# Minibinder substitutions against a Clostridium baratii helix-turn-helix protein

Target sequence: MDKDLLKKTEELLKNYNILLAEIKYLDDESELKEKKNLKLKLDIAIDSLEKNDRKVMKLRYLSDKKSTWKEISKEVNLSESCCRQTVKNRALKHICNIIYEKSFKFTS

Starting binder sequence: NTEEEIKEIAKILKILASNFGSDDAVADARDAIEDDDDDAIDLLKKAIKELEKMVKGAPKPIRKKVNKILKRIYKKLRKLKKKLKKKKKQ

Modelled complex:
């Protein structure tokens, strides 16, 4: 579960700019509603990250020019390894839990 | 307004091109927009054709999404070109 969902979560972030373009230019109402909902969940998840985690993920995945891990490490004053591994994995897990809504076994 | 729509399309195409490795595909179109050149829309159409080639290496789900967006933008560019022809001479 976690590895496959974490990989899907990272792919959503890598393609965030494609999602933005879909919302702007697609005209199918049901497809558009689905993509707007996905964008809303992604935005909420990203905004709920701790400050440094959020900055790392925005620089790596969401900006027009996606930053290298070296550039990110300088910007947030953390080691490159910490950003690429510790921060990234923690942030992806956080985002994944929100995107795929971990619910209790008894759901309403 | 037509000029703002053309600039927005160029921005979106640059972002998409950067996602697949290079934003050079839109450079000529962006220069034409800066110079208020009548060729800007045709250069954006050419940029779309370049993007279609660039996305052939992408996974099939991503390629389908991008091609659908590009088709929609291409239709909008055709409409904008018709508006500019009317506005310019008539």
């Amino acid at each position: 579960m976690d590895k496959d969902l974490l990989k899907k979560t990272e792919e959503l972030l890598k393609n965030y700019n494609i999602l933005l373009a879909e919302i702007k230019y697609l005209d199918d109402e049901s497809e558009l509603k689905e993509k707007k909902n996905l964008k809303l969940k992604l935005d909420i998840a990203i905004d709920s990250l701790e400050k440094n985690d959020r900055k790392v993920m925005k620089l790596r995945y969401l900006s027009d020019k996606k930053s290298t891990w070296k550039e990110i490490s300088k910007e947030v004053n953390l080691s490159e390894s910490c950003c690429r591994q510790t921060v990234k994995n923690r942030a992806l897990k956080h985002i994944c839990n929100i995107i795929y809504e971990k619910s209790f076994k008894f759901t309403s | 307004n037509t000029e703002e729509e053309i600039k927005e399309i160029a921005k979106i195409l640059k972002i998409l091109a950067s996602n697949f490795g290079s934003d050079d595909a839109v450079a000529d179109a962006r220069d034409a927009i800066e110079d208020d050149d009548d060729d800007a829309i045709d250069l954006l159409k050419k940029a779309i054709k370049e993007l279609e080639k660039m996305v052939k290496g992408a996974p099939k789900p991503i390629r389908k999404k991008v091609n659908k967006i590009l088709k929609r933008i291409y239709k909008k560019l055709r409409k904008l070109k018709k508006k500019l022809k009317k506005k310019k001479k008539q």

The target is a sigma factor-like helix-turn-helix DNA-binding protein from Clostridium baratii. Helices 1 and 4 of the 90-residue binder lie against a target helix bearing Asn15, Asn17, Ile18, Ala21, Glu22, Lys24 and Tyr25. The site extends to the target's Leu26–Asp27 loop, to Glu31 and Lys35 on its next helix, and to its Asp64–Lys66 loop. All structures, and all judgments of whether a substitution strengthens, weakens or preserves binding, are computed rather than measured.

## The face formed by helices 1 and 4

The first mutant is p.Asp38Glu/p.Arg72Pro/p.Tyr74Phe. Binder Arg72 hydrogen-bonds to the backbone of target Tyr25 and forms a salt bridge with target Asp27, while the other two positions make no stable contact. The mutant is predicted to underperform the starting design, and its placement is uncertain. Proline cannot make arginine's polar contacts and may distort helix 4, making it the likeliest cause.

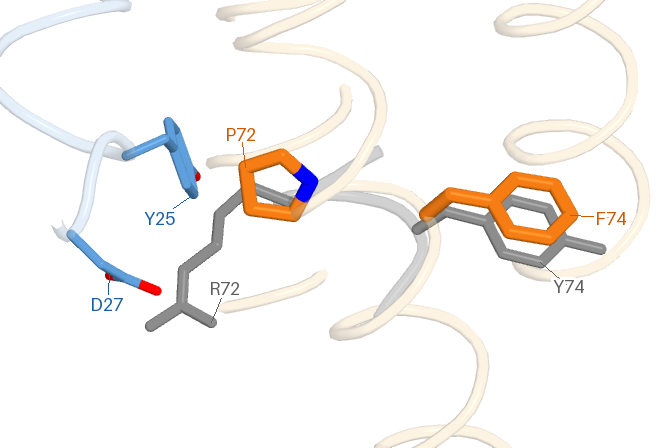
Binder p.Arg72Pro/p.Tyr74Phe near target Tyr25 and Asp27, with old side chains in gray, new ones in orange and target residues in blue. Each close-up shows one of several predicted models, with close polar atoms joined by dashes; only those that persist from model to model count as bonds in the text.

In p.Glu8Gly/p.Leu16Ile/p.Ile69Glu, the original Glu8 touches target Lys24, Leu16 touches target Ile18, and Ile69 rests on target Ala21, Glu22 and Tyr25. Predicted affinity is reduced, and no reliable binding arrangement emerges. A carboxylate at 69 would plausibly suit neither the nonpolar surface nor target Glu22, although glycine could also weaken helix 1.

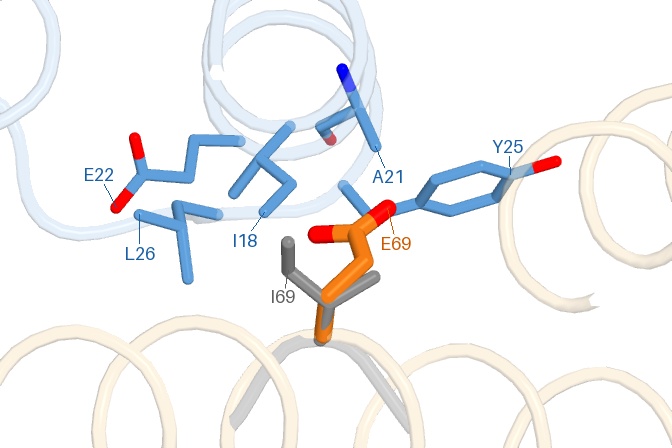
Binder p.Ile69Glu, overlaid on the earlier design's pose, with target Ala21, Glu22 and Tyr25.

The mutant p.Leu16Tyr/p.Arg72Asp/p.Ile73Arg alters the leucine on target Ile18, the arginine paired with target Asp27 and an isoleucine on target Tyr25. Against the starting design, it is predicted to be a poorer binder, with no well-defined position on the target. Repulsion from target Asp27 and a new charge at a nonpolar contact may both contribute.

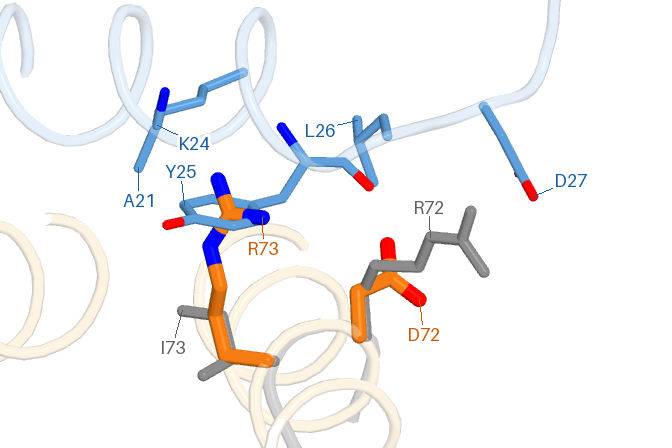
Binder p.Arg72Asp/p.Ile73Arg, overlaid on the earlier design's pose, with target Tyr25, Leu26 and Asp27.

Before p.Glu8Lys/p.Ile15Val/p.Lys76Arg, binder Glu8 meets target Lys24, Ile15 lies against target Asn17 and Asp64, and Lys76 only grazes target Tyr25. The mutant underperforms the starting design in the calculation, and its contacts cannot be assigned with confidence. Placing a lysine beside target Lys24 is one possible liability.

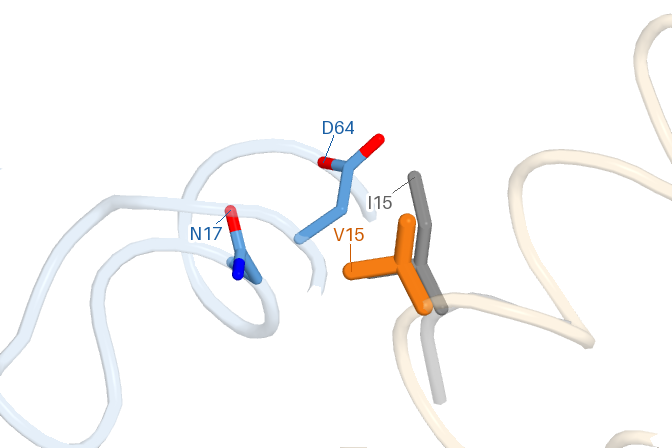
Binder p.Ile15Val with target Asn17 and Asp64.

The substitutions p.Ile15Gln/p.Leu16Ser/p.Arg72Val replace side chains that touch, respectively, target Asn17 and Asp64, target Ile18, and target Tyr25 and Asp27. Computed affinity is reduced, and the complex is poorly defined. Lost nonpolar packing along helix 1 could explain this, but the three effects cannot be separated. The starting design remains the best design so far.

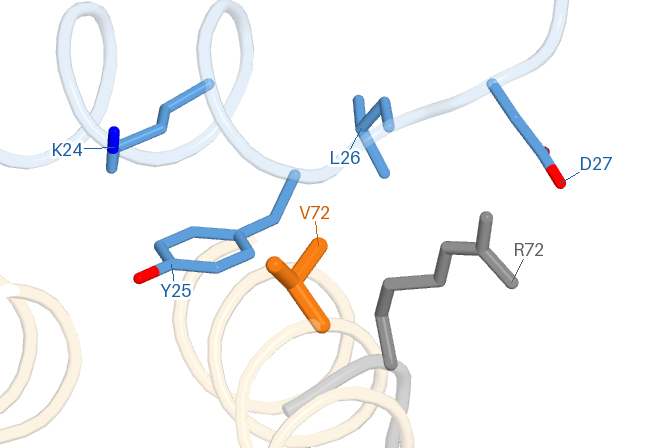
Binder p.Arg72Val, overlaid on the earlier design's pose, with target residues Lys24 to Asp27.

## Polar side chains around the target helix

The single substitution p.Lys65Arg replaces a helix 4 lysine that lies against target Glu22, near the like charge of target Lys35. Against the best design so far, it is predicted to give a far better binder, and it is carried forward. Arg65 adds a salt bridge to target Glu22 and packing against target Ile18, though target Lys35 stays close. Elsewhere, binder Ile9 gains contact with target Tyr25. Arginine's reach and broad guanidinium group probably let it engage the acidic and nonpolar neighbors together.

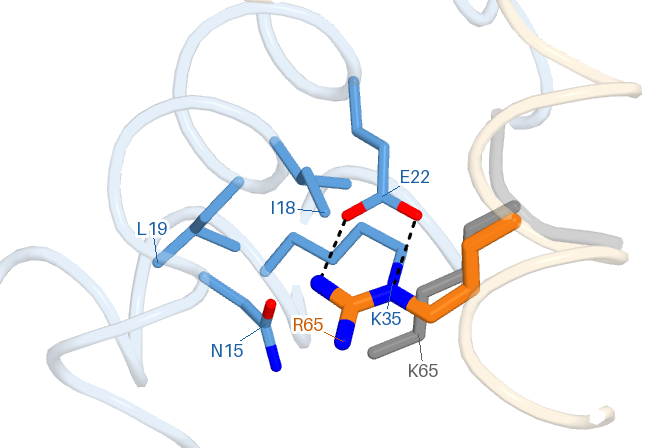
Binder p.Lys65Arg with target Ile18, Glu22 and Lys35.

In p.Lys11Gln/p.Ser18Tyr/p.Arg72His, the original Lys11 has no lasting contact, Ser18 brushes target Asp64 and Lys65, and Arg72 holds target Tyr25 and Asp27. The mutant is predicted to outperform the best design so far, and all three substitutions are kept. Binder Tyr18 lies against target Asp64 and Lys65, His72 trades the hydrogen bond and salt bridge for packing with target Tyr25 and Leu26, and Gln11 stays off the interface. The two rings may cover the loops more effectively, but neither is tested alone.

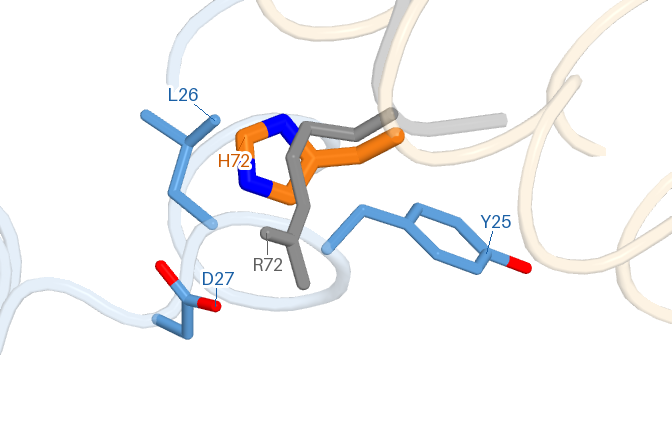
Binder p.Arg72His with target Tyr25, Leu26 and Asp27.

The mutant p.Glu8Asp/p.Ile12Val/p.Asn19Gln changes helix 1, where Glu8 now forms a salt bridge with target Lys24, Ile12 touches target Lys24 and Tyr25, and Asn19 hydrogen-bonds to target Lys66. Predicted affinity is improved, and this becomes the best design so far. Gln19 keeps its bond, adds hydrogen bonds to target Asn15 and the target Lys14 backbone, and meets target Ile18. Asp8 retains the salt bridge, while Val12 keeps only target Tyr25. Binder Leu16 and Tyr18 lose target Ala21 and Asp64, respectively. Glutamine's extra reach may outweigh these losses, although the gain belongs to the set.

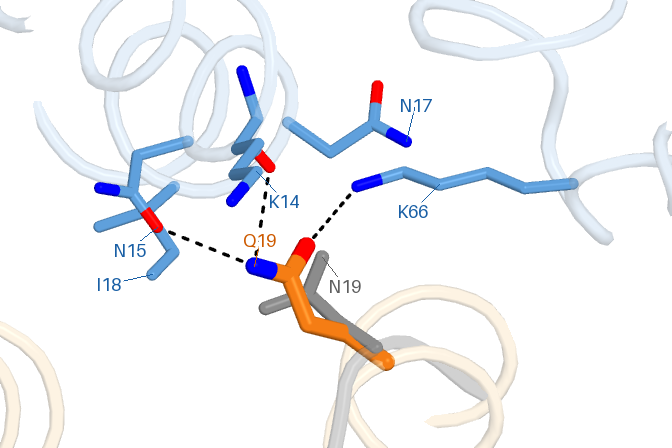
Binder p.Asn19Gln with target Lys14, Asn15, Ile18 and Lys66.

Before p.Val12Ala/p.Ile15Phe/p.Lys76Arg, binder Val12 and Lys76 both touch target Tyr25, and Ile15 meets target Asn17 and Asp64. Against the best design so far, the result is predicted to be a poorer binder. The new residues keep the same partners and binder Tyr18 regains target Asp64, but binder Gln19 loses its bond to target Lys66. That loss, or alanine's thinner packing, may be responsible.

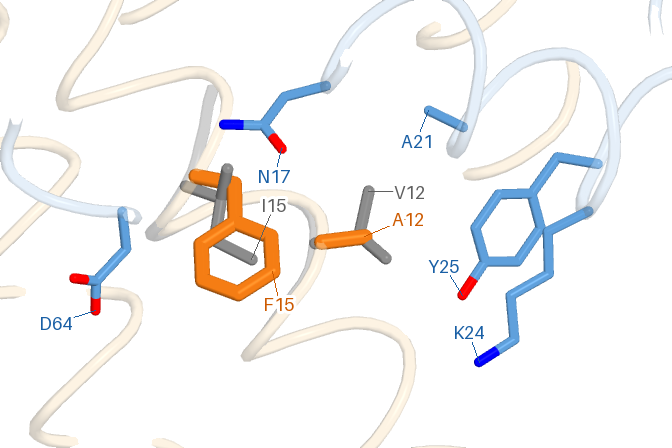
Binder p.Val12Ala/p.Ile15Phe with target Asn17, Tyr25 and Asp64.

## Helix 4 along target Glu22 to Glu31

The substitution p.Lys68Arg replaces a lysine that rests on target Leu26 and forms a salt bridge with target Glu31. As modelled, the mutant performs like the best design so far and is not adopted. Arginine reproduces both contacts, apparently adding nothing.

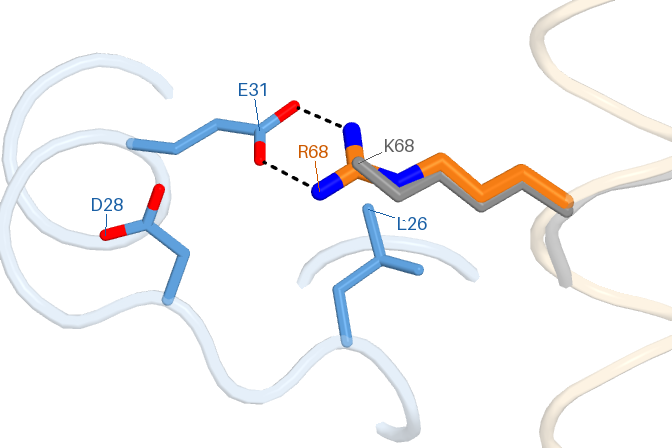
Binder p.Lys68Arg with target Leu26 and Glu31.

With p.Lys68Trp, an indole replaces the same lysine beside target Leu26 and Glu31. Predicted affinity is greatly reduced. Trp68 still touches target Leu26 but forms no salt bridge. Binder Asp8 also loses its bridge to target Lys24, Ile9 leaves target Tyr25, and His72 leaves target Leu26, while binder Val12 and Tyr18 gain target Lys24 and Asp64. Such scattered changes suggest that the bulky ring shifts how the binder sits.

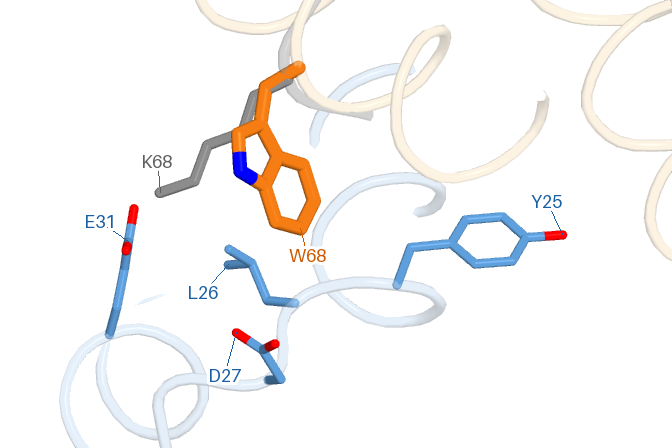
Binder p.Lys68Trp with target Tyr25, Leu26 and Glu31.

The mutant p.Arg65Ile replaces the arginine that engages target Ile18 and Glu22. It is expected to bind less well than the best design so far. Ile65 touches only target Glu22, without a salt bridge. Binder Asp8 loses target Lys24 and Leu16 loses target Ile18, despite added packing by binder Val12, Tyr18 and Ile69. Together with the earlier lysine, this suggests that position 65 benefits from both arginine's charge and its shape.

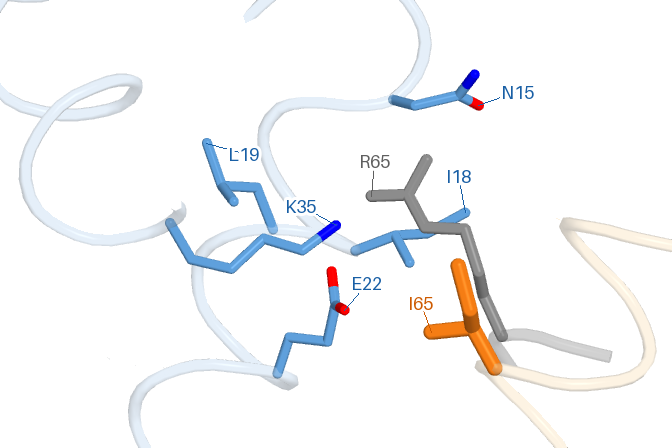
Binder p.Arg65Ile with target Ile18, Glu22 and Lys35.

The substitution p.Ile73Val shortens a side chain resting on target Tyr25. The mutant is predicted to perform like the best design so far, and Ile73 stays. Valine still reaches the ring, so the extra carbon seems dispensable.

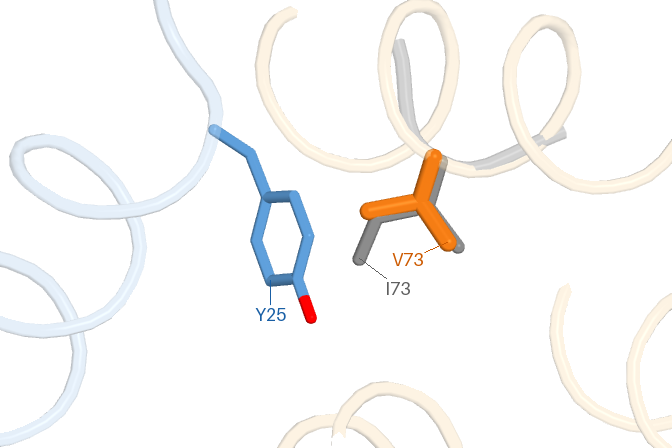
Binder p.Ile73Val with target Tyr25.

In p.Lys68Leu, an uncharged residue replaces the lysine contacting target Leu26 and Glu31. Computed affinity is essentially unchanged, and Lys68 is retained. Leucine keeps the packing against target Leu26 without the salt bridge. Losing that bridge is therefore unlikely, by itself, to explain the tryptophan result.

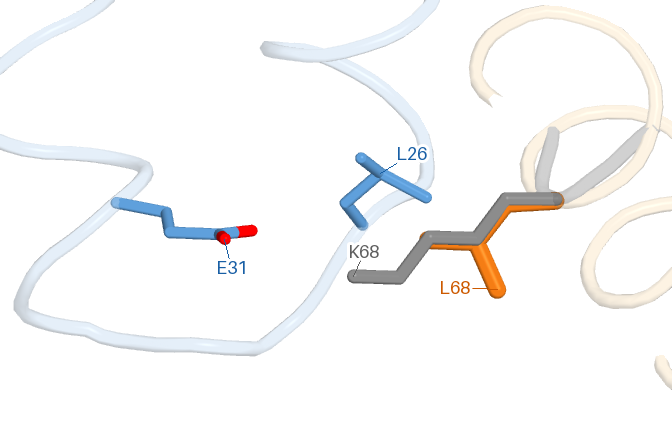
Binder p.Lys68Leu with target Leu26 and Glu31.

## Binder position 15 and the surrounding face

Before p.Ile15Leu/p.Arg65Tyr/p.Ile73Phe, binder Ile15 meets target Asn17 and Asp64, Arg65 engages target Ile18 and Glu22, and Ile73 touches target Tyr25. Against the best design so far, this is predicted to be a far poorer binder, and it cannot be placed reliably. Tyrosine cannot form the salt bridge to target Glu22, and the two new rings may crowd the interface, though no single cause is isolated.

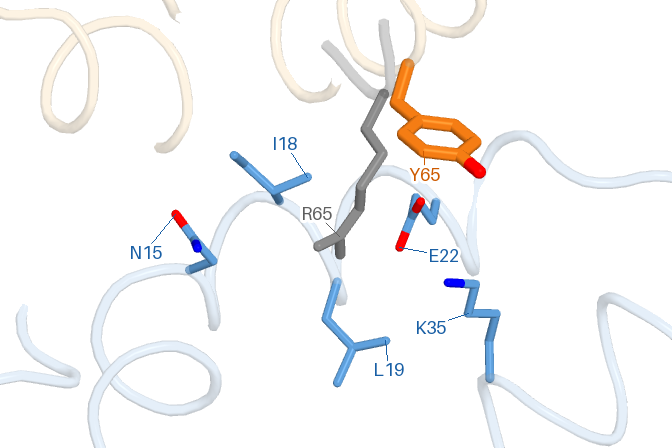
Binder p.Arg65Tyr with target Ile18, Glu22 and Lys35.

The substitution p.Ile15Thr puts a smaller, more polar residue in place of the isoleucine on target Asn17 and Asp64. In the calculation, the mutant roughly matches the best design so far and is not carried forward. Threonine keeps both contacts, and binder Tyr18 gains target Asp64. This polar patch appears not to require a fully hydrophobic partner.

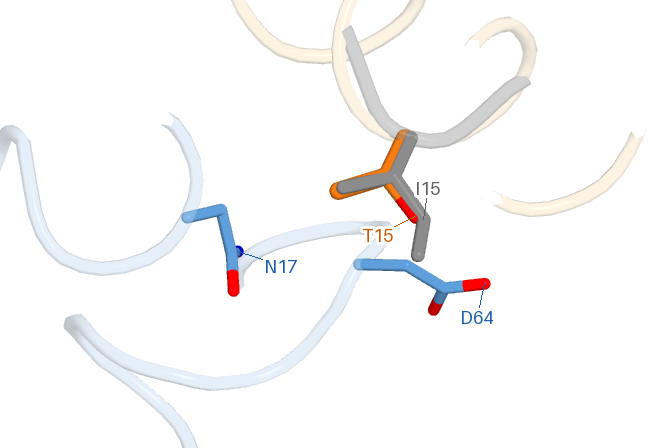
Binder p.Ile15Thr with target Asn17 and Asp64.

The mutant p.Ile15Ser/p.Tyr18Phe/p.Phe20Asn changes that same isoleucine, the tyrosine on target Lys65 and the phenylalanine on target Ile18. Predicted affinity is reduced. Binder Ser15 hydrogen-bonds to target Asn17 and Asp64, and Phe18 touches target Asp64 and Lys65, but Asn20 makes no stable contact. Binder Asp8 loses its packing with target Lys24, and Gln19 its bond to target Lys66. The new hydrogen bonds may not repay these losses and the reduced cover of target Ile18.

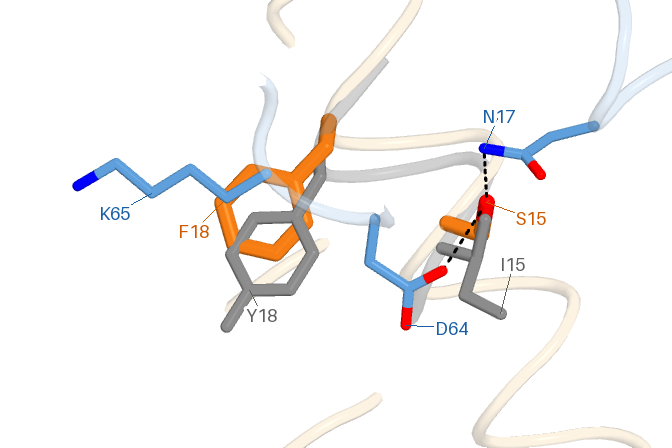
Binder p.Ile15Ser/p.Tyr18Phe with target Asn17, Asp64 and Lys65.

## The whole interface

The best design overall carries p.Glu8Asp/p.Lys11Gln/p.Ile12Val/p.Ser18Tyr/p.Asn19Gln/p.Lys65Arg/p.Arg72His. It is predicted to bind far better than the starting design, through a confidently modelled interface.

Final binder sequence: NTEEEIKDIAQVLKILAYQFGSDDAVADARDAIEDDDDDAIDLLKKAIKELEKMVKGAPKPIRKRVNKILKHIYKKLRKLKKKLKKKKKQ

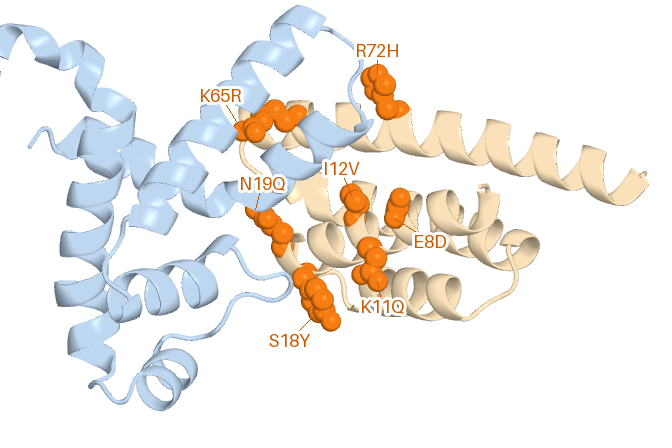
The final complex, with the target in pale blue, the binder in pale orange and side chains that differ from the start as orange spheres.

The predictions favor a largely nonpolar cover over the target helix. Binder Leu16, Phe20 and Val66 surround target Ile18; binder Ile9, Val12 and Ile73 meet target Tyr25; and binder Ile69 sits on target Ala21 and Glu22. The clearest individual preference is for arginine at 65, which pairs with target Glu22 while touching target Ile18. Also favored, though only in combinations, are glutamine at 19 for hydrogen bonding, rings at 18 and 72 against the target loops, and aspartate at 8 opposite target Lys24.

The predictions tolerate isoleucine or threonine at binder position 15, isoleucine or valine at 73, and lysine, arginine or leucine at 68. They argue against tryptophan at 68 and isoleucine at 65. With less certainty, because the evidence comes from combined substitutions, they also disfavor proline or glycine in the contact helices, acidic residues facing target Glu22 or Asp27, and polar replacements in the nonpolar cover over target Ile18 and Tyr25.